Sequence edits to a nanobody modelled against a Brix domain-containing protein

The target is a Brix domain-containing protein from Candidatus Methanosuratincola.

Target sequence: MTILLTTSLRPSQRTRTLCNDLAACCAAFSTFTRGKTSLPYLFEYARSKNSSKLWLVHSRFGGPSLIECYKTGDPRPVASLLIKRVQLIRELAVRSPTSTRHRPLVLPAPEREDLIPLYECLKQMLGEHASPNSGAKATELRLEFSHGAPEIFFIDSVSKLPCGPSIYLRSFRCGL

Starting nanobody, numbered sequentially rather than by an antibody scheme: EVQLVESGGGLVQAGGSLRLSCVASGITSPSSLRAWYRQPPGNERDWVATILGRSINYADSVKGRFTVSRDNAKNTLYLQMNSLEPEDTATYYCWDRRSNIWGQGTLVTVSS

The predicted pose of the binder on its target:
């Protein structure tokens, strides 16, 4: 089962690329081209794919601006990430030479206490994909919090090199 | 603004040791993901080692011979290279994830 990942209506190209980058770096996401479809249709499609979570990536000013997470069938978002900026895979100077597309996603427990609120938010957003380890090769969703600026990024569990986008946040909310 | 400056390279005979330094300025977090890479003459950059928090990972070709450490007070990343071999000859670079920049590199030449 995957998290259904799509965009708002009329997304920017950078927003489409962010969704593709997320799906390219681990097995947790499946992309759906939004077109003109409604939120109720997205929930019906998610049910047909046995997806319990839907991530909707919104655009503003030519780029991704907000990720809303929905529990399938509930029009109230359960979490949101307000985006400051992103670094797409093609923009990284360093990245893992090995494809991670088919690897499970893991969310390792943070070592720092100031990361716990973001970690708990991501656990809610990822659902069954929030395992702290896999016992095997994986894509790790890692967290950083620098001077009040939260960040998430994706690394190859073997080399610890980036394998997916970096997402720099302005804020995040859980339990909406 | 972030800058990375590598140093400590030079000429050494096979079996010898060198310690490389990467001094960072303008860096915000000591837990930032950083990496050592090397570029042998005429070749692409190869991964050497990664440090993220307390986690350190090495390429198979350098395991047991190279050690990464850091001094957070000096904002400096180290690469201790022991039992050097001619195939270790390369320009060594450090990289920082948040700024997405390389240093200028430091040349290591291992003679046989």

All structures and outcomes described here are computed from predictions of the binding interface, and none is measured.

Trial 1 changes arginine 97 to valine in CDR3 of the starting nanobody, the initial template. Arg97 forms salt bridges with target Glu144 and Glu151, lies against Phe153, and hydrogen-bonds to Ser166 and Tyr168. Predicted affinity falls sharply. The variant cannot be placed reliably on the target, probably because valine has neither the reach nor the charge to serve this acidic site.

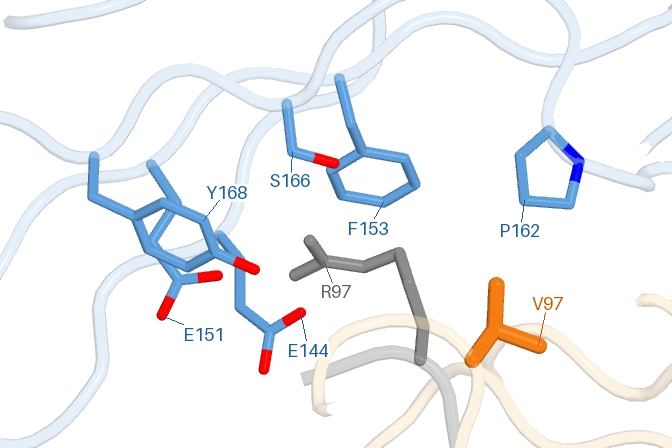
Arginine 97 (gray) to valine (orange), overlaid on the template's pose, with target residues including Glu144, Glu151 and Phe153 in blue. Dashes in these pictures mark polar contacts in a single prediction; the text follows the consensus of the predictions, so the two can differ.

Trial 2 combines proline 30 to arginine in CDR1 with arginine 98 to proline in CDR3. Pro30 has no persistent target contact, whereas Arg98 forms a salt bridge with target Glu151. The variant is predicted to bind much more weakly. Its binding position is uncertain, and this trial cannot separate the two edits.

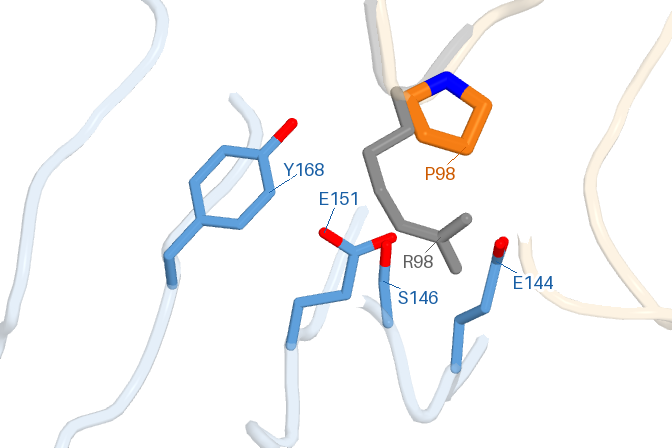
Arginine 98 to proline, with target Glu144, Ser146, Glu151 and Tyr168.

Trial 3 makes arginine 98 to proline alone, again replacing a partner of target Glu151. Computed binding goes down steeply. Pro98 only grazes target Ser146, His147 and Tyr168, while binder Arg54 and Arg97 lose their links to target Glu111 and Tyr168, respectively. Proline restricts the backbone and may distort the loop beside Arg97, so the lost charge need not be the cause.

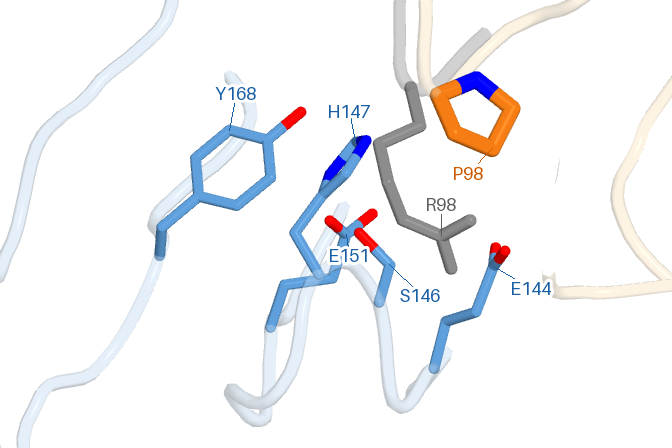
Arginine 98 to proline, with target Ser146, His147, Glu151 and Tyr168.

Trial 4 pairs serine 29 to tyrosine in CDR1 with asparagine 57 to glutamate in CDR2. Ser29 lightly touches target Arg112, Glu144 and Ser146; Asn57 hydrogen-bonds to the backbone of target Val158 and rests against Lys160. The pair is predicted to be strongly deleterious, and no dependable complex emerges. Glutamate's side chain cannot donate a hydrogen bond, which may matter at position 57, but the bulky tyrosine could also be responsible.

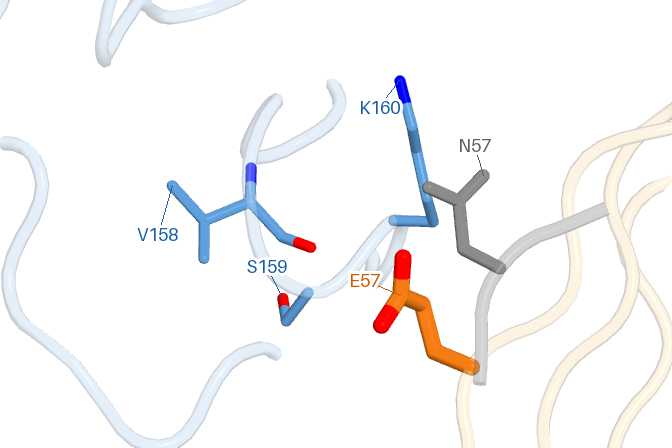
Asparagine 57 to glutamate, with target Val158, Ser159 and Lys160.

Trial 5 changes arginine 54 to threonine, replacing a CDR2 residue that forms a salt bridge with target Glu111. The edit is predicted to be neutral and is not kept. Thr54 hydrogen-bonds to the same glutamate, and binder Asn100 gains a contact with target Gln87. An uncharged polar group apparently suffices here.

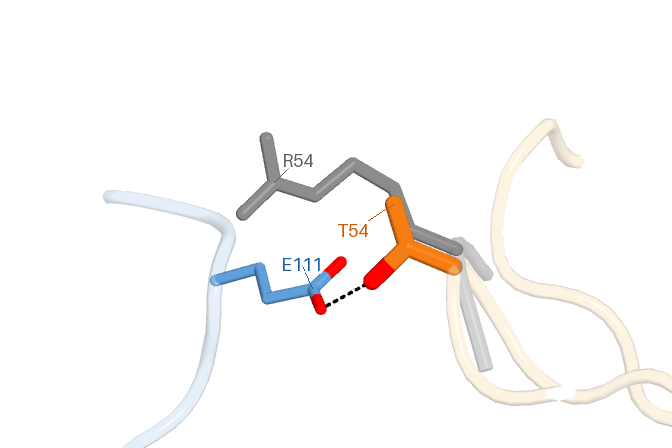
Arginine 54 to threonine, with target Glu111.

Trial 6 makes two CDR3 edits, arginine 97 to phenylalanine and asparagine 100 to serine. Arg97 pairs with target Glu144 and Glu151, while Asn100 hydrogen-bonds to the backbone of target Glu91 and Ala93 and touches Leu92. Predicted affinity falls far below the template's, and the binding geometry is unresolved. Either edit could contribute, since phenylalanine cannot form salt bridges and serine may be too short to span both backbone sites.

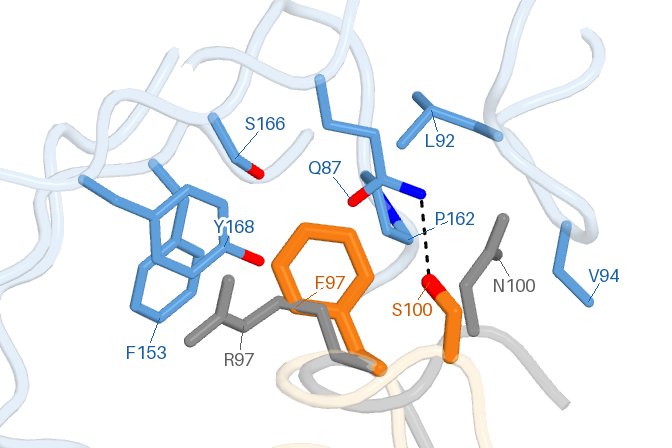
Arginine 97 to phenylalanine and asparagine 100 to serine, with target Gln87, Leu92, Phe153 and Pro162.

Trial 7 changes arginine 98 to asparagine, removing the charge that this position offers target Glu151. The variant is predicted to bind more tightly and becomes the template. Asn98 hydrogen-bonds to target Ser146, and binder Asn57 gains contact with target Ser159, although binder Leu33 loosens from target Pro162 and binder Arg97 loses its bond to target Tyr168. The salt bridge at position 98 thus appears dispensable, which supports a backbone explanation for the proline result.

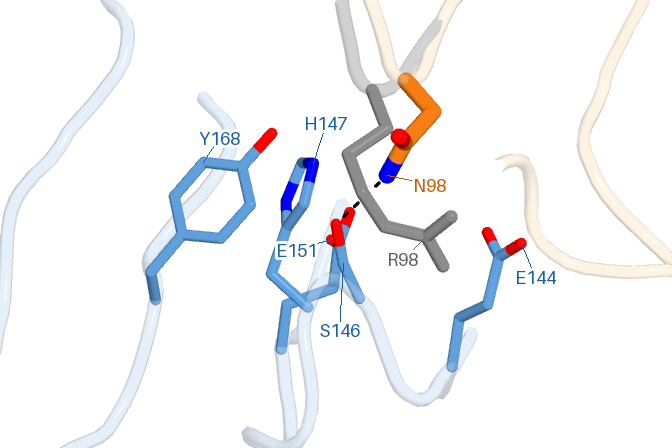
Arginine 98 to asparagine, with target Glu144, Ser146 and Glu151.

Trial 8 combines asparagine 57 to serine with serine 99 to asparagine in CDR3. Asn57 bonds to the backbone of target Val158 and touches Ser159 and Lys160; Ser99 has no consistent target partner. Computed binding goes up, and both edits enter the template. Ser57 keeps the Val158 bond and Ser159 contact, while Asn99 finds no stable partner. Binder Leu52 and Ser55 now meet target Phe153 and Lys160, respectively, and binder Asn98 loses its bond to target Ser146. The smaller serine may let CDR2 settle closer, but neither edit is isolated.

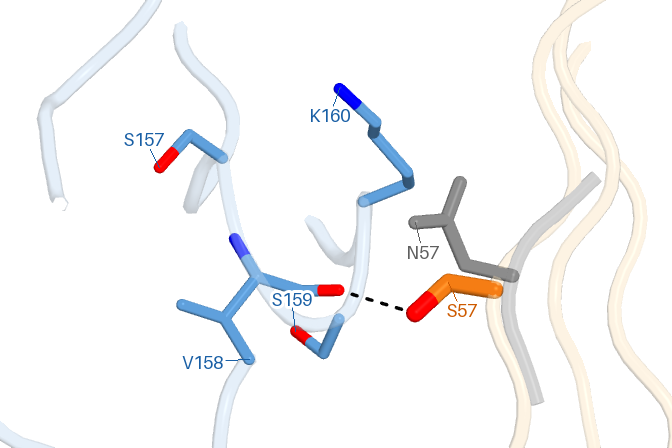
Asparagine 57 to serine, with target Val158, Ser159 and Lys160.

Trial 9 pairs leucine 33 to methionine in CDR1 with arginine 97 to phenylalanine. Leu33 skims target Phe153, Ile155, Lys160 and Pro162; Arg97 bridges target Glu144 and Glu151, bonds to Ser166, and lies against Phe153 and Pro162. The variant is predicted to bind far worse. Both new side chains contact target Phe153 and Pro162, with Met33 also reaching target Ile155 and Phe97 target Leu92, while binder Thr50 loses target Leu161. Added hydrophobic contact seemingly cannot replace the arginine's polar network.

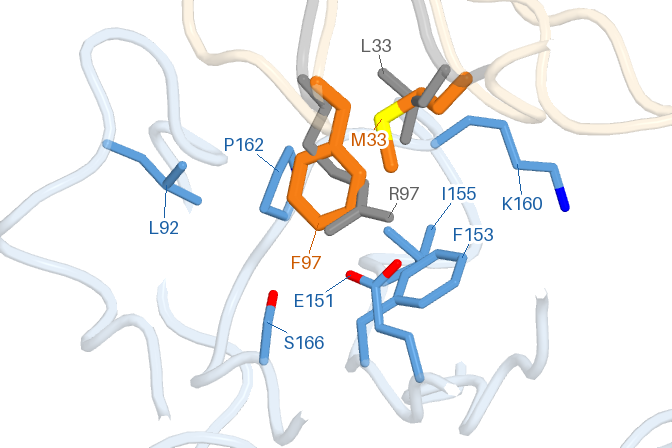
Arginine 97 to phenylalanine and leucine 33 to methionine, with target Glu151, Phe153, Ile155 and Pro162.

Trial 10 changes proline 30 to arginine and serine 57 to asparagine. Pro30 lacks a regular target contact, and Ser57 engages target Val158 and Ser159. Predicted affinity falls. Arg30 gains no lasting partner; Asn57 keeps the backbone bond but leans on target Lys160, which binder Ser55 no longer contacts. This fits a preference for serine at position 57, although removing proline could also alter CDR1.

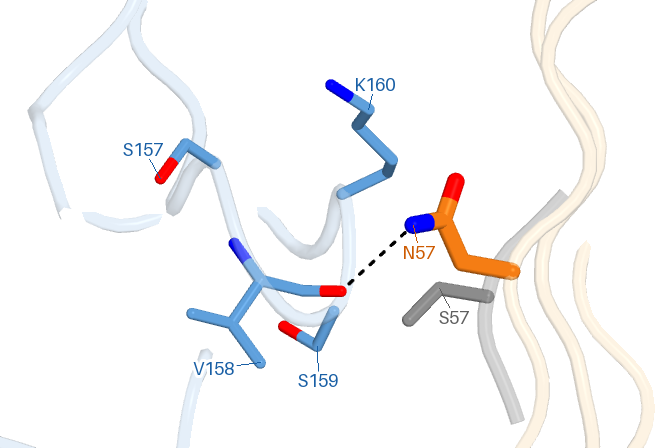
Serine 57 to asparagine, with target Val158, Ser159 and Lys160.

Trial 11 combines serine 29 to tyrosine with asparagine 100 to arginine. In this template Ser29 hydrogen-bonds to target Glu144, and Asn100 to the backbone of target Glu91 and Ala93. Computed binding goes down by a wide margin. Tyr29 merely brushes target Phe145, as Arg100 does target Gln87, and binder Leu52 shifts from target Phe153 to Ile155. Both larger residues give up hydrogen bonds, a plausible cause, though their shares are unknown.

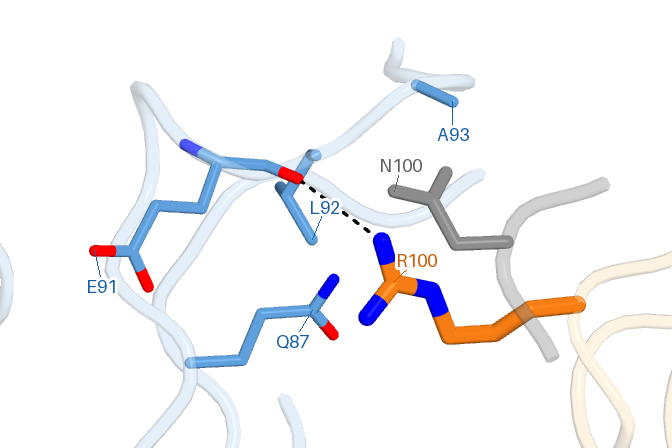
Asparagine 100 to arginine, with target Gln87, Glu91, Leu92 and Ala93.

Trial 12 changes leucine 33 to proline and, in CDR2, leucine 52 to serine. Leu33 sits loosely by target Phe153, Ile155, Lys160 and Pro162, and Leu52 rests on target Arg142 and Phe153. Together the edits are predicted to be highly deleterious, leaving no trustworthy binding arrangement. Serine removes nonpolar surface and proline may disturb the backbone, so either could be at fault.

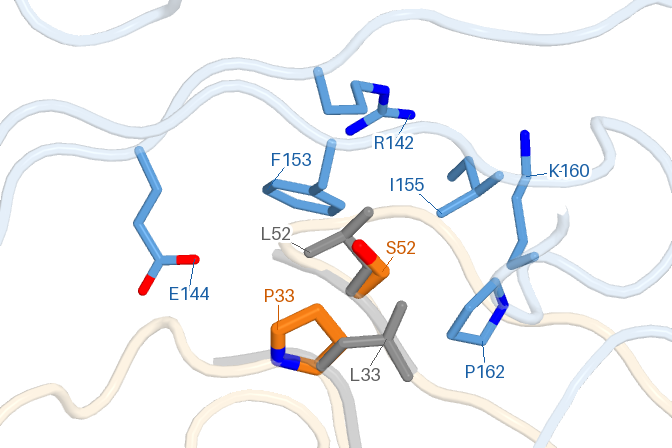
Leucine 52 to serine and leucine 33 to proline, overlaid on the template's pose, with target Arg142, Phe153, Ile155 and Pro162.

Trial 13 changes serine 57 to tyrosine, where the serine bonds to the backbone of target Val158 and touches Ser159. The variant is predicted to bind much more weakly. Its contacts cannot be assigned with confidence, but an aromatic ring is probably too large to sit against this target loop.

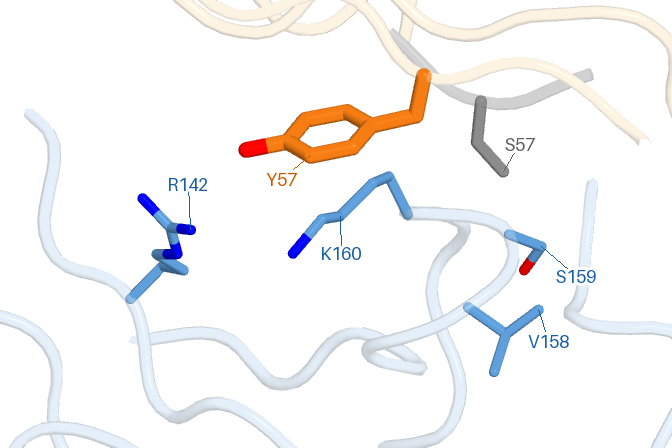
Serine 57 to tyrosine, with target Arg142, Val158, Ser159 and Lys160.

Trial 14 changes isoleucine 27 to serine, at a CDR1 position without sustained target contact. Predicted affinity is essentially unchanged, and the template stays. Ser27 is likewise unengaged, suggesting that this position contributes little to the interface.

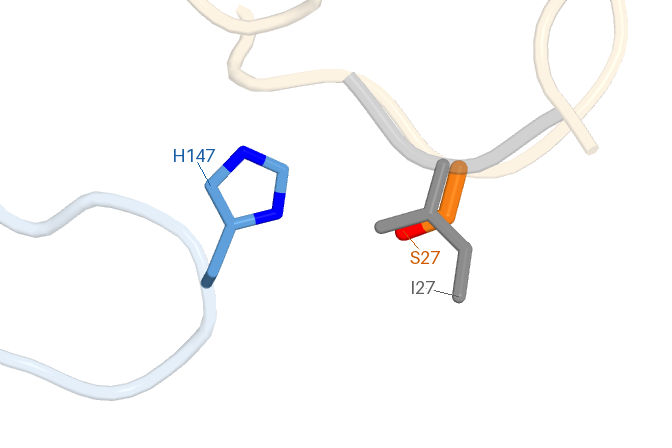
Isoleucine 27 to serine, with target His147.

Trial 15 pairs leucine 33 to isoleucine with arginine 97 to serine. Leu33 has only glancing contacts around target Phe153, while Arg97 holds target Glu144, Glu151 and Ser166. Computed binding goes down heavily, and the nanobody has no well-defined placement. Isoleucine may contribute, but losing arginine is the likelier cause, given the other results at position 97.

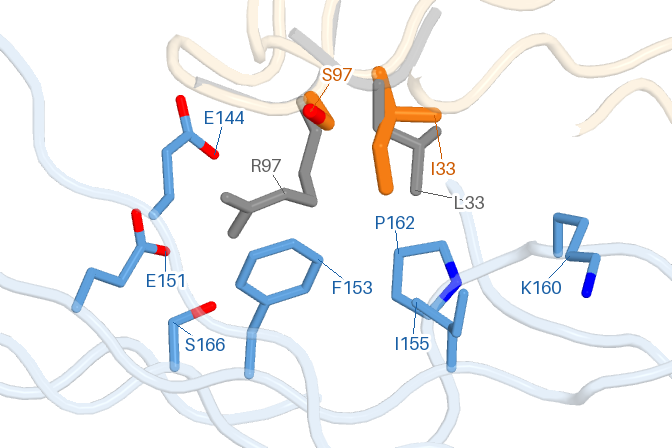
Arginine 97 to serine and leucine 33 to isoleucine, overlaid on the template's pose, with target Glu144, Glu151, Phe153 and Pro162.

Trial 16 combines leucine 52 to phenylalanine with asparagine 98 to serine. Leu52 lies against target Arg142 and Phe153, and Asn98 in this template hydrogen-bonds to target Glu144. Predicted affinity rises, and both edits are kept. Phe52 retains the leucine's partners, whereas Ser98 only skirts target Ser146, His147 and Tyr168. An aromatic ring may suit the flat arginine and phenylalanine side chains, but the contacts alone do not explain the gain or assign it to one edit.

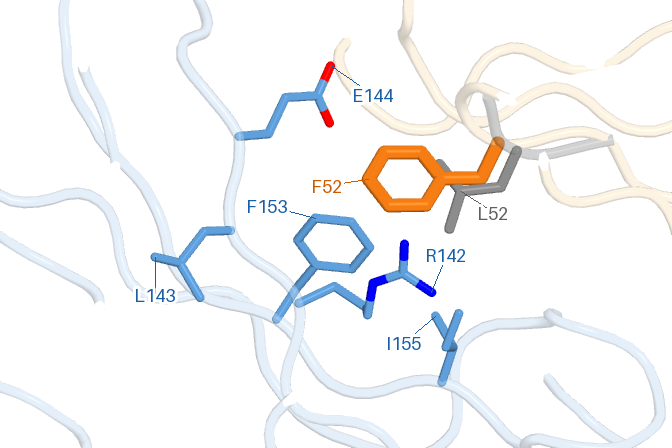
Leucine 52 to phenylalanine, with target Arg142, Phe153 and Ile155.

The best design overall is that of trial 16, which is predicted to bind far better than the starting nanobody and has a confidently modelled interface. Its net edits are leucine 52 to phenylalanine, asparagine 57 to serine, arginine 98 to serine and serine 99 to asparagine.

Final sequence: EVQLVESGGGLVQAGGSLRLSCVASGITSPSSLRAWYRQPPGNERDWVATIFGRSISYADSVKGRFTVSRDNAKNTLYLQMNSLEPEDTATYYCWDRSNNIWGQGTLVTVSS

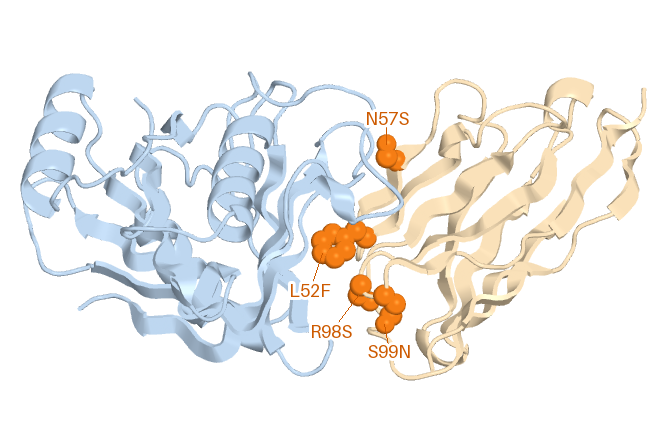
The final complex, with the target in pale blue, the binder in pale orange and the side chains that differ from the start as orange spheres.

The predictions favor, above all, arginine at binder position 97, where one long cationic side chain reaches target Glu144, Glu151 and Ser166 while lying against Phe153 and Pro162. In CDR2 they favor a large nonpolar residue at 52, against target Arg142 and Phe153, and a small hydrogen-bonding residue at 57, beside the backbone of target Val158. A small, uncharged polar residue suits position 98. The best design also has hydrogen bonds from binder Ser29 to target Glu144, Asn99 to target His147, and Asn100 to the backbone of target Glu91 and Ala93, although these positions, like 52, are edited only in pairs.

Binder Tyr37, Trp47, Thr50, Trp95 and Trp102, untested here, cover the target loops around Val94 and Ser159 to Pro162. Positions 27 and 54 each tolerate the small polar replacement tried. The predictions argue against replacing Arg97, placing proline at 98 or putting a bulky ring at 57. Less certainly, because the evidence comes from paired edits, they disfavor tyrosine at 29, proline at 33, serine at 52, glutamate at 57 and replacing Asn100.